# Reviewing a minibinder against an Alternaria SH3b domain-containing protein

The target was an SH3b domain-containing protein from Alternaria, possibly a single domain of a larger chain. Its site spanned strands and loops that offered hydrophobic surface, charged side chains and accessible backbone.

Target sequence: MKVTALALAFLTSTAFALDPTVARRDPAAEMEKRAVVGATVLVDGLRYRTCPKTSCTAPGQYAKGTKIKLSCYTRTDTTTVNGDKGWAKVSGGVGNGRWVAMAKGTYVTWDAPLNAC

Starting 66-residue minibinder: SSSDDDDEDAFITIQLMKEGKATEEQLEKYRRALKKWIKKAPKDERRVFKRNYRKVEAALRKLRKS

A model of the two together, with the target as the first chain:
Amino acid sequence: MKVTALALAFLTSTAFALDPTVARRDPAAEMEKRAVVGATVLVDGLRYRTCPKTSCTAPGQYAKGTKIKLSCYTRTDTTTVNGDKGWAKVSGGVGNGRWVAMAKGTYVTWDAPLNAC
Amino acid sequence: SSSDDDDEDAFITIQLMKEGKATEEQLEKYRRALKKWIKKAPKDERRVFKRNYRKVEAALRKLRKS
């Protein structure tokens, strides 16, 4: 009978599915739901590498302004670049599966927080 | 929204902002998310979010001048 009201109550079923912890969620918990983050290269010649170290082969590089996507980051067992141990993994396109130095956002900028790998 | 879709809303807003299509409400939402992220981010990542915050403020100024 009130299926249509229940359809409008679908908006209020957010009260049931609207988890009371939504307002308590921290940014780290919210970041885990996003698999891929948009990013833009800030310098010409930003190398993408086979592992998160400057000693690893760089199969290629990006031009300034190139749009890329990043899936996650690691700060474990990495080369420190510009004081940052962080390296981000490229998702899709040219450089898929390769690594770029995060370098405190001096070589690349990204749109939202990355999840750890 | 106040749901766990805040990051998705931010991603959509960033794309719309780059295309010049984001509404004031969308930009305000992204600005609030960035403010939250700046507060919580490791110090090595704060520059990135502060930069985005400045871009959103510039976009809002443009909309408000029209």
């Amino acid at each position: 009978m009130k299926v249509t009201a229940l359809a409008l109550a679908f908006l209020t079923s957010t009260a049931f599915a609207l988890d009371p912890t939504v307002a308590r969620r921290d940014p780290a918990a919210e970041m885990e739901k996003r698999a891929v983050v948009g990013a833009t290269v800030l310098v010409d010649g930003l190398r993408y590498r086979t592992c998160p170290k400057t000693s690893c082969t760089a199969p290629g590089q990006y031009a300034k302004g190139t749009k890329i996507k990043l899936s996650c980051y690691t700060r474990t067992d990495t080369t420190t670049v510009n004081g940052d141990k962080g390296w981000a993994k490229v998702s899709g396109g040219v450089g898929n599966g390769r690594w770029v130095a995060m370098a405190k956002g001096t070589y690349v900028t990204w749109d939202a927080p990355l999840n750890a790998c | 929204s106040s749901s766990d879709d805040d990051d998705e809303d931010a991603f959509i807003t960033i794309q719309l902002m780059k295309e010049g299509k984001a509404t004031e409400e969308q930009l305000e939402k992204y600005r609030r998310a960035l403010k939250k992220w700046i507060k919580k981010a490791p110090k090595d990542e704060r520059r990135v979010f502060k930069r985005n915050y400045r871009k959103v403020e510039a976009a809002l100024r443009k909309l408000r001048k029209s």

The binder had three helices. Initially, the first touched target G38 and D111, the second met target D111 through P113, and the third lay against target W110 and its surroundings. All structures and outcomes were computed rather than measured, with each verdict on binding drawn from an assessment of a predicted interface. Every replacement was made in the binder, on the running best.

## R to E at position 51

Binder R51, in helix 3, hydrogen-bonded to target T109 and the backbone of G105. With the charge reversed, predicted affinity was far lower, and no reliable pose emerged. Glutamate cannot donate hydrogen bonds as arginine does, which probably contributed.

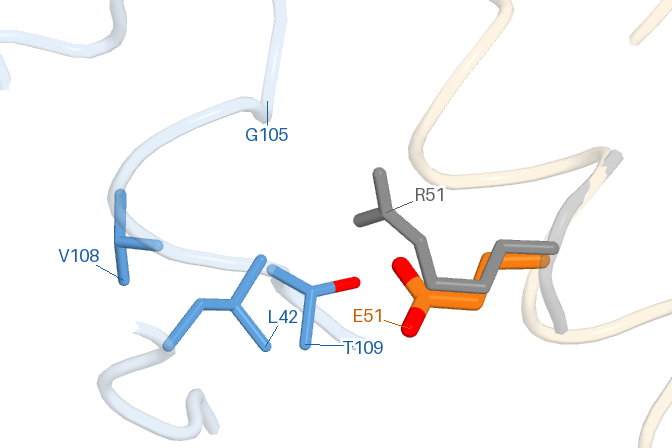
R to E at position 51 is overlaid on the earlier pose, with the old side chain gray, the new one orange, and target residues including G105 and T109 blue. The close-ups each come from a single predicted structure, whose polar contacts are dashed; the discussion ignores those that don't recur across predictions.

## Y to H at position 30, V to A at 48, F to I at 49

Binder Y30 hydrogen-bonded to the target's D111 backbone. Binder V48 and F49 rested against target W110, with F49 also covering A112 and P113. This mutant was far less likely to bind, by the model, and its placement was uncertain. Smaller side chains may have left gaps, though their effects were not separated.

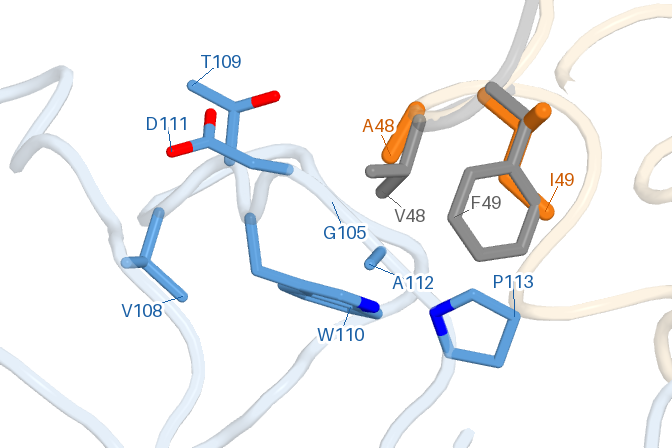
F to I at position 49 and V to A at 48 are overlaid on the earlier pose near target W110 and P113.

## Y to A at position 30

Here only the helix 2 tyrosine that bonded to the target's D111 backbone was replaced. The change was predicted to destabilize the complex greatly. No dependable pose remained, suggesting that the ring or its hydroxyl helped seat the binder.

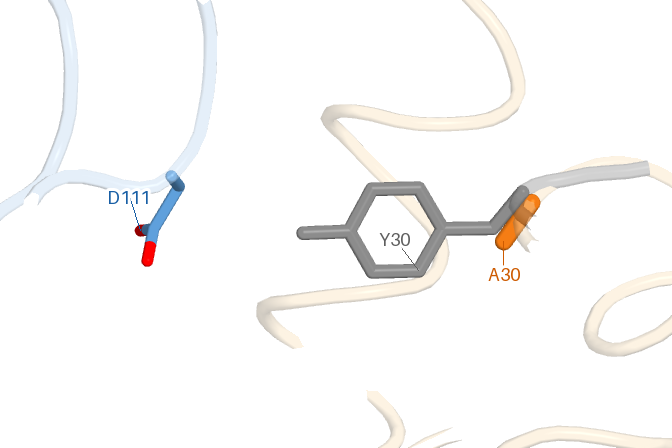
Y to A at position 30 is overlaid on the earlier pose beside target D111.

## S to N at position 2, D to A at 7, I to V at 14, D to S at 44

Binder S2 had no lasting contact, D7 grazed target R34, I14 touched target D111, and D44 met target D84 and K104. Together, the replacements were expected to reduce affinity sharply. Without a trustworthy pose, the cause stayed unresolved.

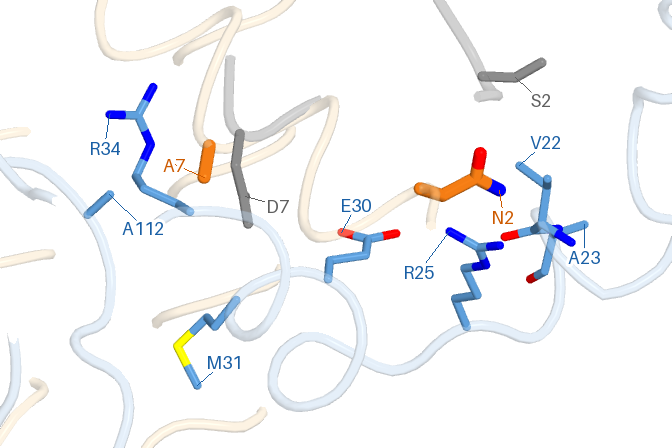
D to A at position 7 and S to N at 2 are overlaid on the earlier pose with target M31 and R34.

## I to T at position 14

Binder I14, in helix 1, leaned on target D111. The threonine mutant was predicted to bind much more weakly and could not be placed reliably. A smaller, more polar side chain probably supplied too little packing.

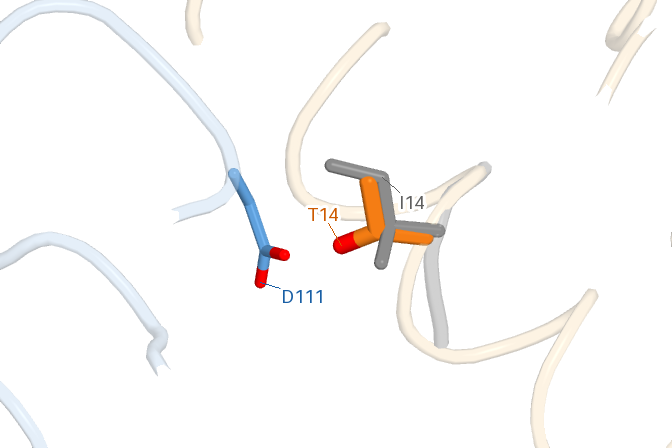
I to T at position 14 is overlaid on the earlier pose beside target D111.

## S to T at position 3, F to Q at 11, F to R at 49, R to K at 51

Binder S3 had no regular partner. Binder F11 touched target G38, F49 covered target W110, A112 and P113, and R51 bonded to target G105 and T109. Predicted affinity was much lower, with no clear pose. Losing both aromatic rings was a plausible cause, though the lysine could also have mattered.

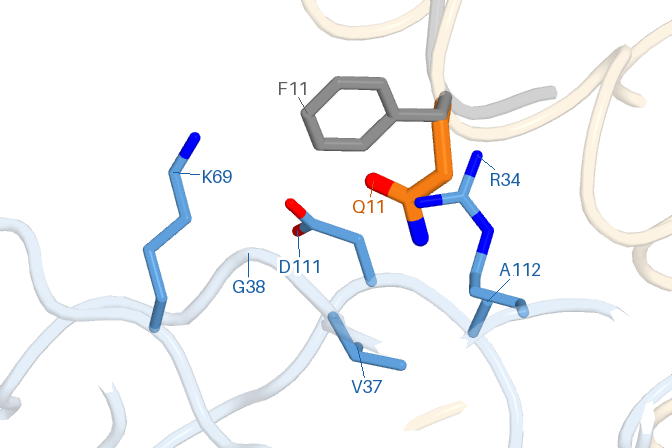
F to Q at position 11 is overlaid on the earlier pose near target G38.

## D to Y at position 4, K to Y at 40, D to Y at 44, V to H at 48

Binder D4 and K40 lacked consistent contacts, while D44 met target D84 and K104, and V48 met target W110. By the model, this mutant was much less likely to bind. Its pose was uncertain, leaving crowding by the new rings only a possibility.

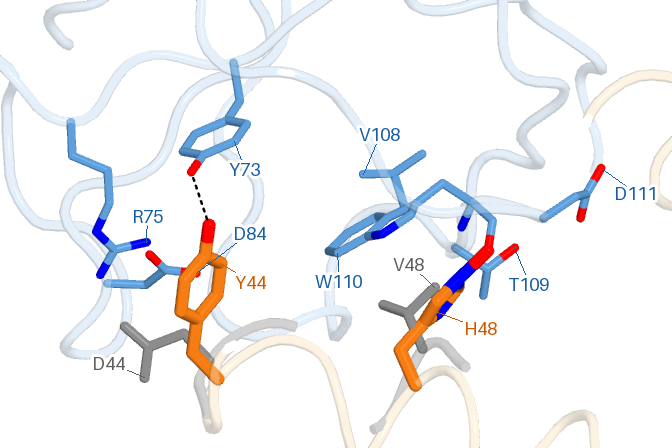
D to Y at position 44 and V to H at 48 appear with target R75, D84 and W110.

## V to Q at position 48

Binder V48 sat against target W110. Glutamine was expected to reduce affinity greatly, and no convincing pose formed. Its longer, polar side chain may have fitted poorly so close to the target strand.

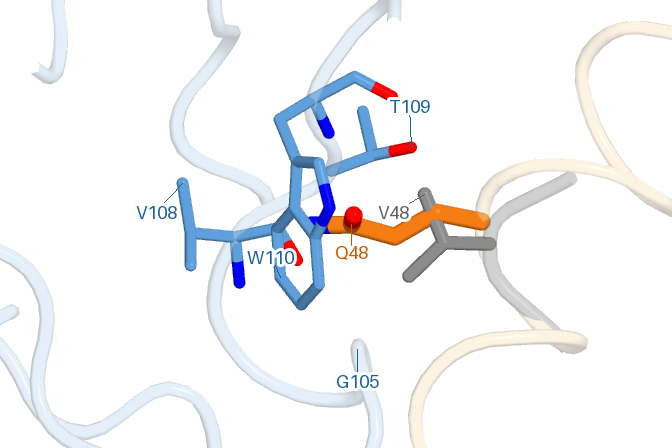
V to Q at position 48 is overlaid on the earlier pose near target T109 and W110.

## E to Q at position 45

Binder E45, in helix 3, formed a salt bridge with target R75 and touched M102 and W110. Its neutral counterpart was predicted to stabilize the complex, and this mutant became the running best.

In a shifted pose, binder Q45 nestled against target M102, W110 and L114, hydrogen-bonding to W110 and the L114 backbone. Binder D44 left target D84 and K104 to take over the R75 salt bridge, and binder A41 reached target P113. An amide can donate as well as accept hydrogen bonds, which likely suited this partly hydrophobic spot.

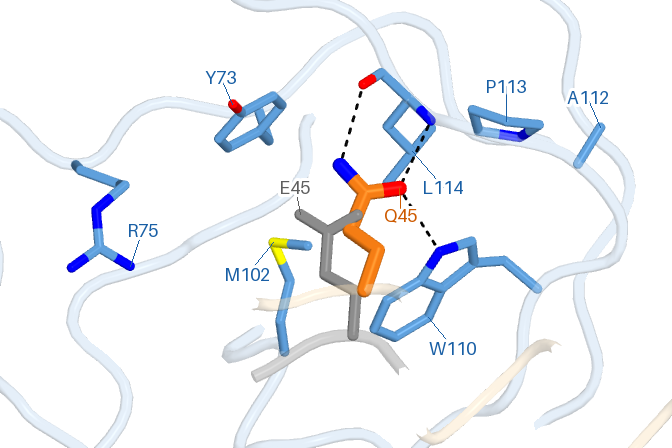
E to Q at position 45 appears with target R75, M102, W110 and L114.

## F to W at position 11, K to R at 29, K to V at 40, V to H at 48

Binder F11 touched target G38 and V48 touched target W110, while neither lysine had a steady partner. The mutant was predicted to bind far more weakly.

Binder W11 met target K67 and D111, and H48 met target T109 and W110, each adding a hydrogen bond. However, the pose moved, breaking bonds from binder K18 to target T40 and from binder R51 to target G105 and T109. Those losses may have outweighed the gains.

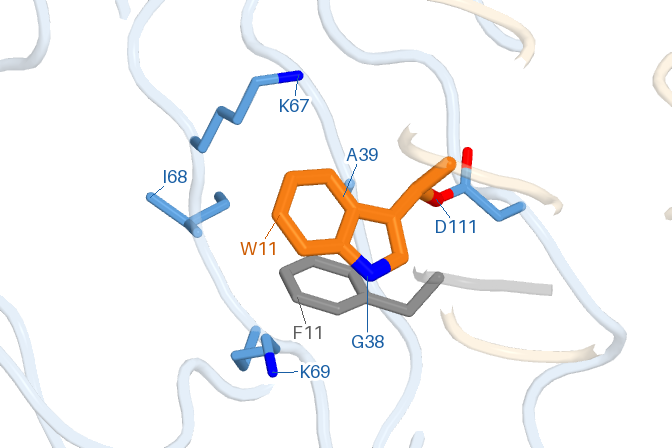
F to W at position 11 appears with target G38, K67 and D111.

## S to P at position 3, D to N at 4, D to F at 44, V to N at 48

Binder S3 and D4 made no lasting contacts, D44 paired with target R75, and V48 rested on target W110. Predicted affinity was higher, and all four replacements were carried forward.

Binder F44 lay against target Y73, R75 and M102. Binder N48 still touched target W110 and hydrogen-bonded to its backbone and to T109. Elsewhere, binder A10 and Y30 reached target M31, and binder K29 reached target P27. Aromatic packing and the short amide's bonds probably helped, but neither was tested alone.

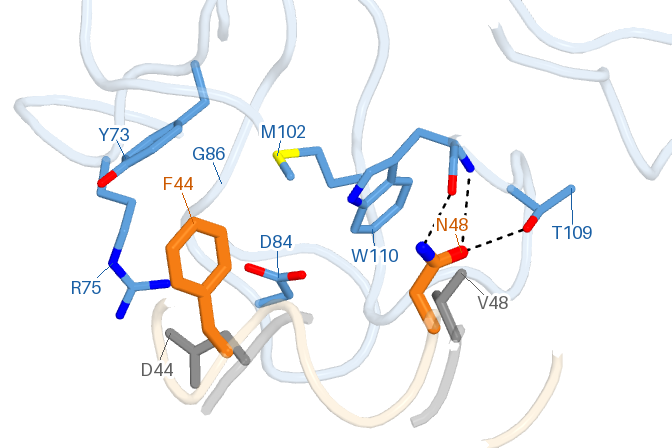
V to N at position 48 and D to F at 44 appear with target Y73, R75, T109 and W110.

## N to E at position 48

Binder N48 bonded to target T109 and the W110 backbone. Glutamate was predicted to destabilize the complex severely, leaving no credible pose. It removed a donor and added charge, but the earlier glutamine result suggested that length was also a problem.

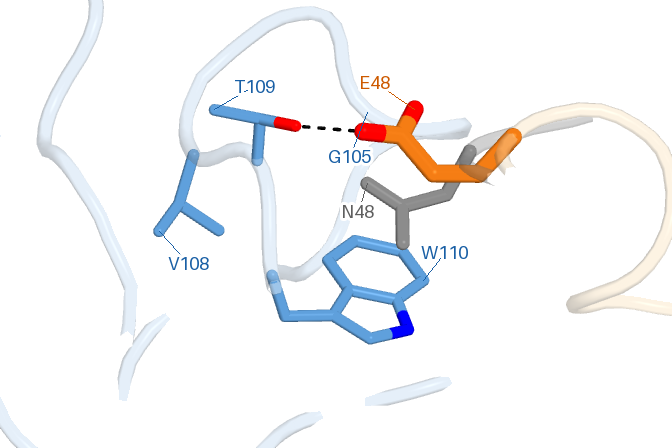
N to E at position 48 appears with target T109 and W110.

## F to W at position 11, K to R at 29, K to R at 36, F to D at 44

Binder F11 touched target R34, V37 and G38. Binder K29 and K36 formed salt bridges with target E30 and D26, respectively, and F44 covered target Y73, R75 and M102. The combination was expected to reduce affinity.

The pose shifted, both lysine salt bridges disappeared, and helix 2 lost packing on target P27, A28 and M31. Binder D44 regained the salt bridge to target R75 but sat near negatively charged target D84. Either region could have contributed.

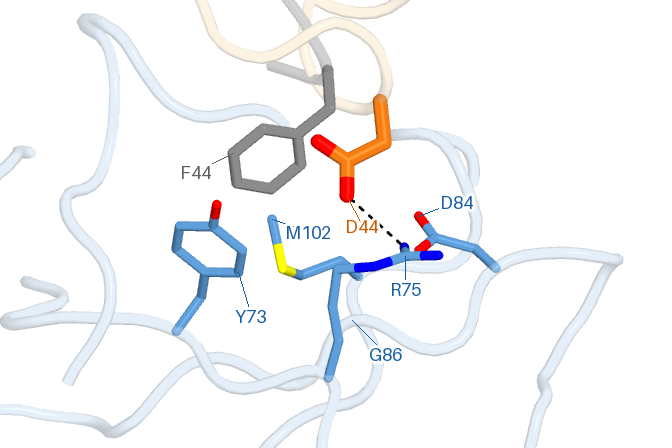
F to D at position 44 appears with target Y73, R75 and D84.

## A to I at position 41, F to S at 44, N to I at 52

Binder A41, in a loop, touched target P113, F44 covered target Y73, R75 and M102, and N52 bonded to target T109 and the W110 backbone. The model made binding far less likely and gave no firm placement. Crowding, lost packing and lost hydrogen bonds were all possible causes.

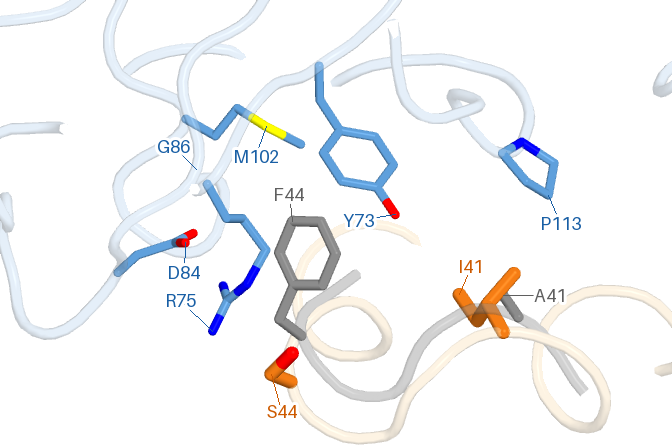
F to S at position 44 and A to I at 41 are overlaid on the earlier pose near target Y73 and P113.

## K to V at position 36, F to R at 44, R to T at 51

Binder K36 engaged target D26 and A28, F44 lay on target Y73, R75 and M102, and R51 bonded to the target's G105 backbone. Much weaker binding was predicted, without a reliable pose. Arginine may have been repelled by target R75, while the other replacements removed polar partners.

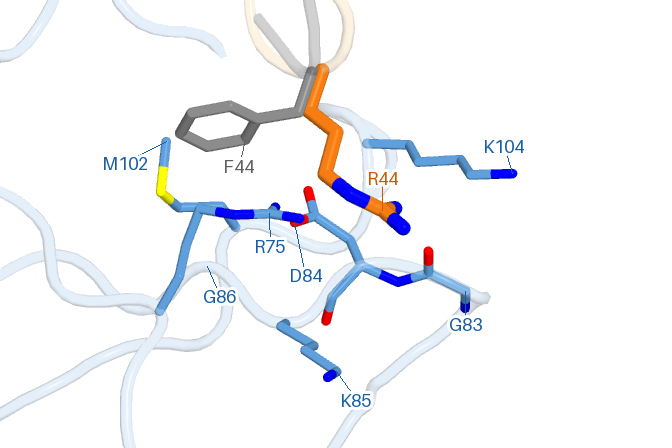
F to R at position 44 is overlaid on the earlier pose near target R75, D84 and K104.

## I to R at position 14, E to K at 19, N to E at 48, R to V at 51

Binder I14 touched target D111, E19 had no regular contact, N48 bonded to target T109 and W110, and R51 to target G105. Predicted affinity fell steeply, and the pose was unresolved. Glutamate at 48 had caused a large drop alone, so little could be inferred about the others.

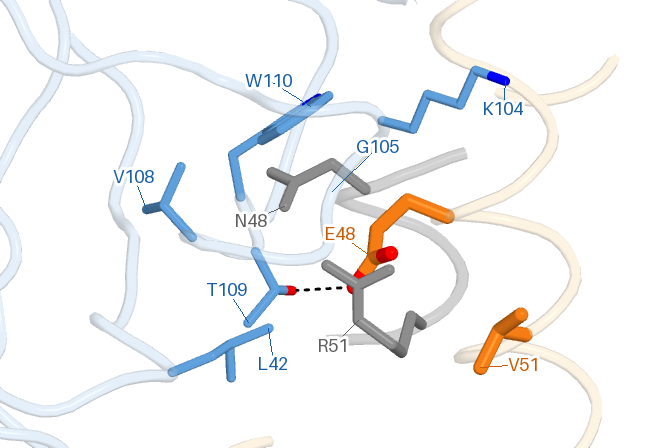
N to E at position 48 and R to V at 51 appear with target G105, T109 and W110.

## K to R at position 18, K to R at 39, R to A at 47

Binder K18 brushed target T40, K39 lacked a steady partner, and R47 sat near positively charged target K104. These replacements were expected to enhance affinity, and all joined the running best.

Binder R18 pressed against target T40 and hydrogen-bonded to it, despite nearby target K67. Binder A47 only grazed target K104, and R39 remained unengaged. The new bond, reduced repulsion or both may have explained the gain.

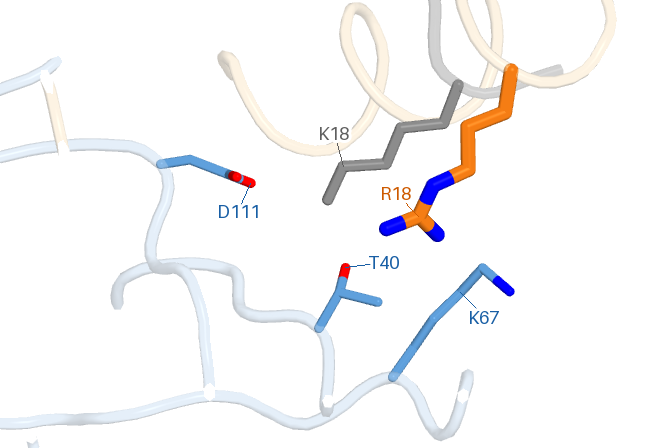
K to R at position 18 appears with target T40, K67 and D111.

## D to R at position 5, F to W at 11, A to L at 33, K to E at 43

Binder F11 touched target G38, and A33 touched target P27 and A28, while D5 and K43 had no persistent contacts. The mutant was predicted to bind more weakly.

In the altered pose, binder W11 met target K69 and L33 found no steady partner. Binder K36 lost target D26 and A28, and binder W37 also lost A28. Added bulk at 11 or 33 may have displaced helix 2.

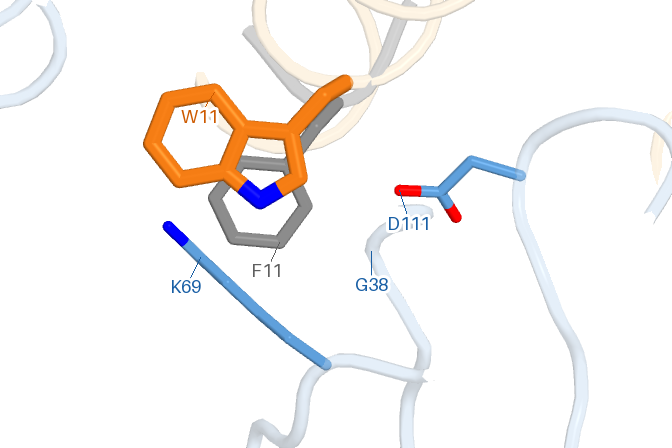
F to W at position 11 appears near target G38 and K69, with the old binder overlaid on the new pose.

## Q to R at position 45

Binder Q45 touched target M102 and bonded to W110 and the L114 backbone. Arginine was predicted to destabilize the complex greatly, and no dependable pose emerged. It was probably too long, and its charge may have been unwelcome near target R75.

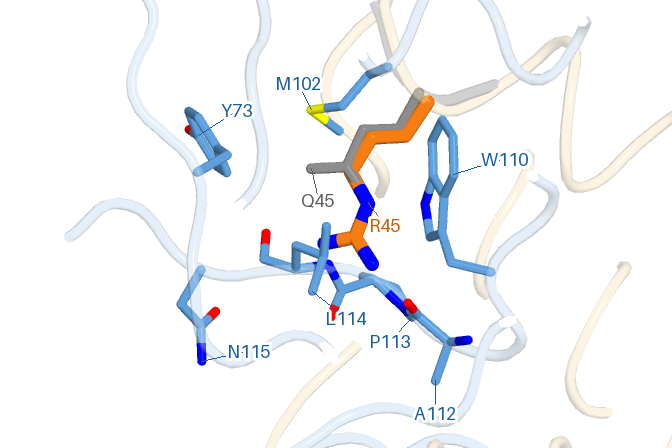
Q to R at position 45 is overlaid on the earlier pose near target M102, W110 and L114.

## The overall best design

The overall best carried S to P at position 3, D to N at 4, K to R at 18 and 39, D to F at 44, E to Q at 45, R to A at 47 and V to N at 48. Its predicted affinity was far higher than the starting design's, and its interface was modelled with confidence.

Its sequence: SSPNDDDEDAFITIQLMREGKATEEQLEKYRRALKKWIRKAPKFQRANFKRNYRKVEAALRKLRKS

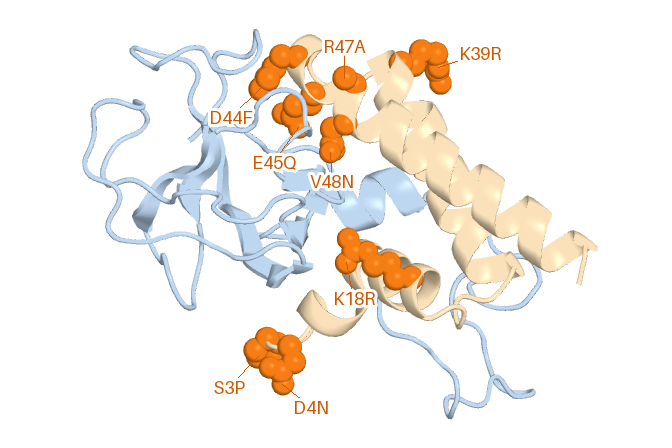
The whole final complex shows the target in pale blue and the binder in pale orange, with side chains that differ from the start as orange spheres.

## What this target wanted from a binder

The predictions favored an interface centered on binder helix 3 and target T109 through L114. Neutral amides supplied hydrogen bonds there: glutamine at binder position 45, the only gain isolated by a single replacement, and asparagines at 48 and 52. Aromatic binder W37 and F49 covered target A112 and P113, while binder F44 covered target Y73, R75 and M102.

Single replacements also supported keeping binder I14 for hydrophobic packing, and Y30 and R51 for bonds to the target backbone. With less certainty, the predictions favored arginine at 18, a small residue at 33, lysine at 36 and no positive charge at 47.

They disfavored glutamine or glutamate at binder position 48, a charged residue at 45, threonine at 14, alanine at 30 and glutamate at 51. Tryptophan at 11 always came with a shifted pose and lower predicted affinity, though it was never tried alone, so phenylalanine remained the safer choice.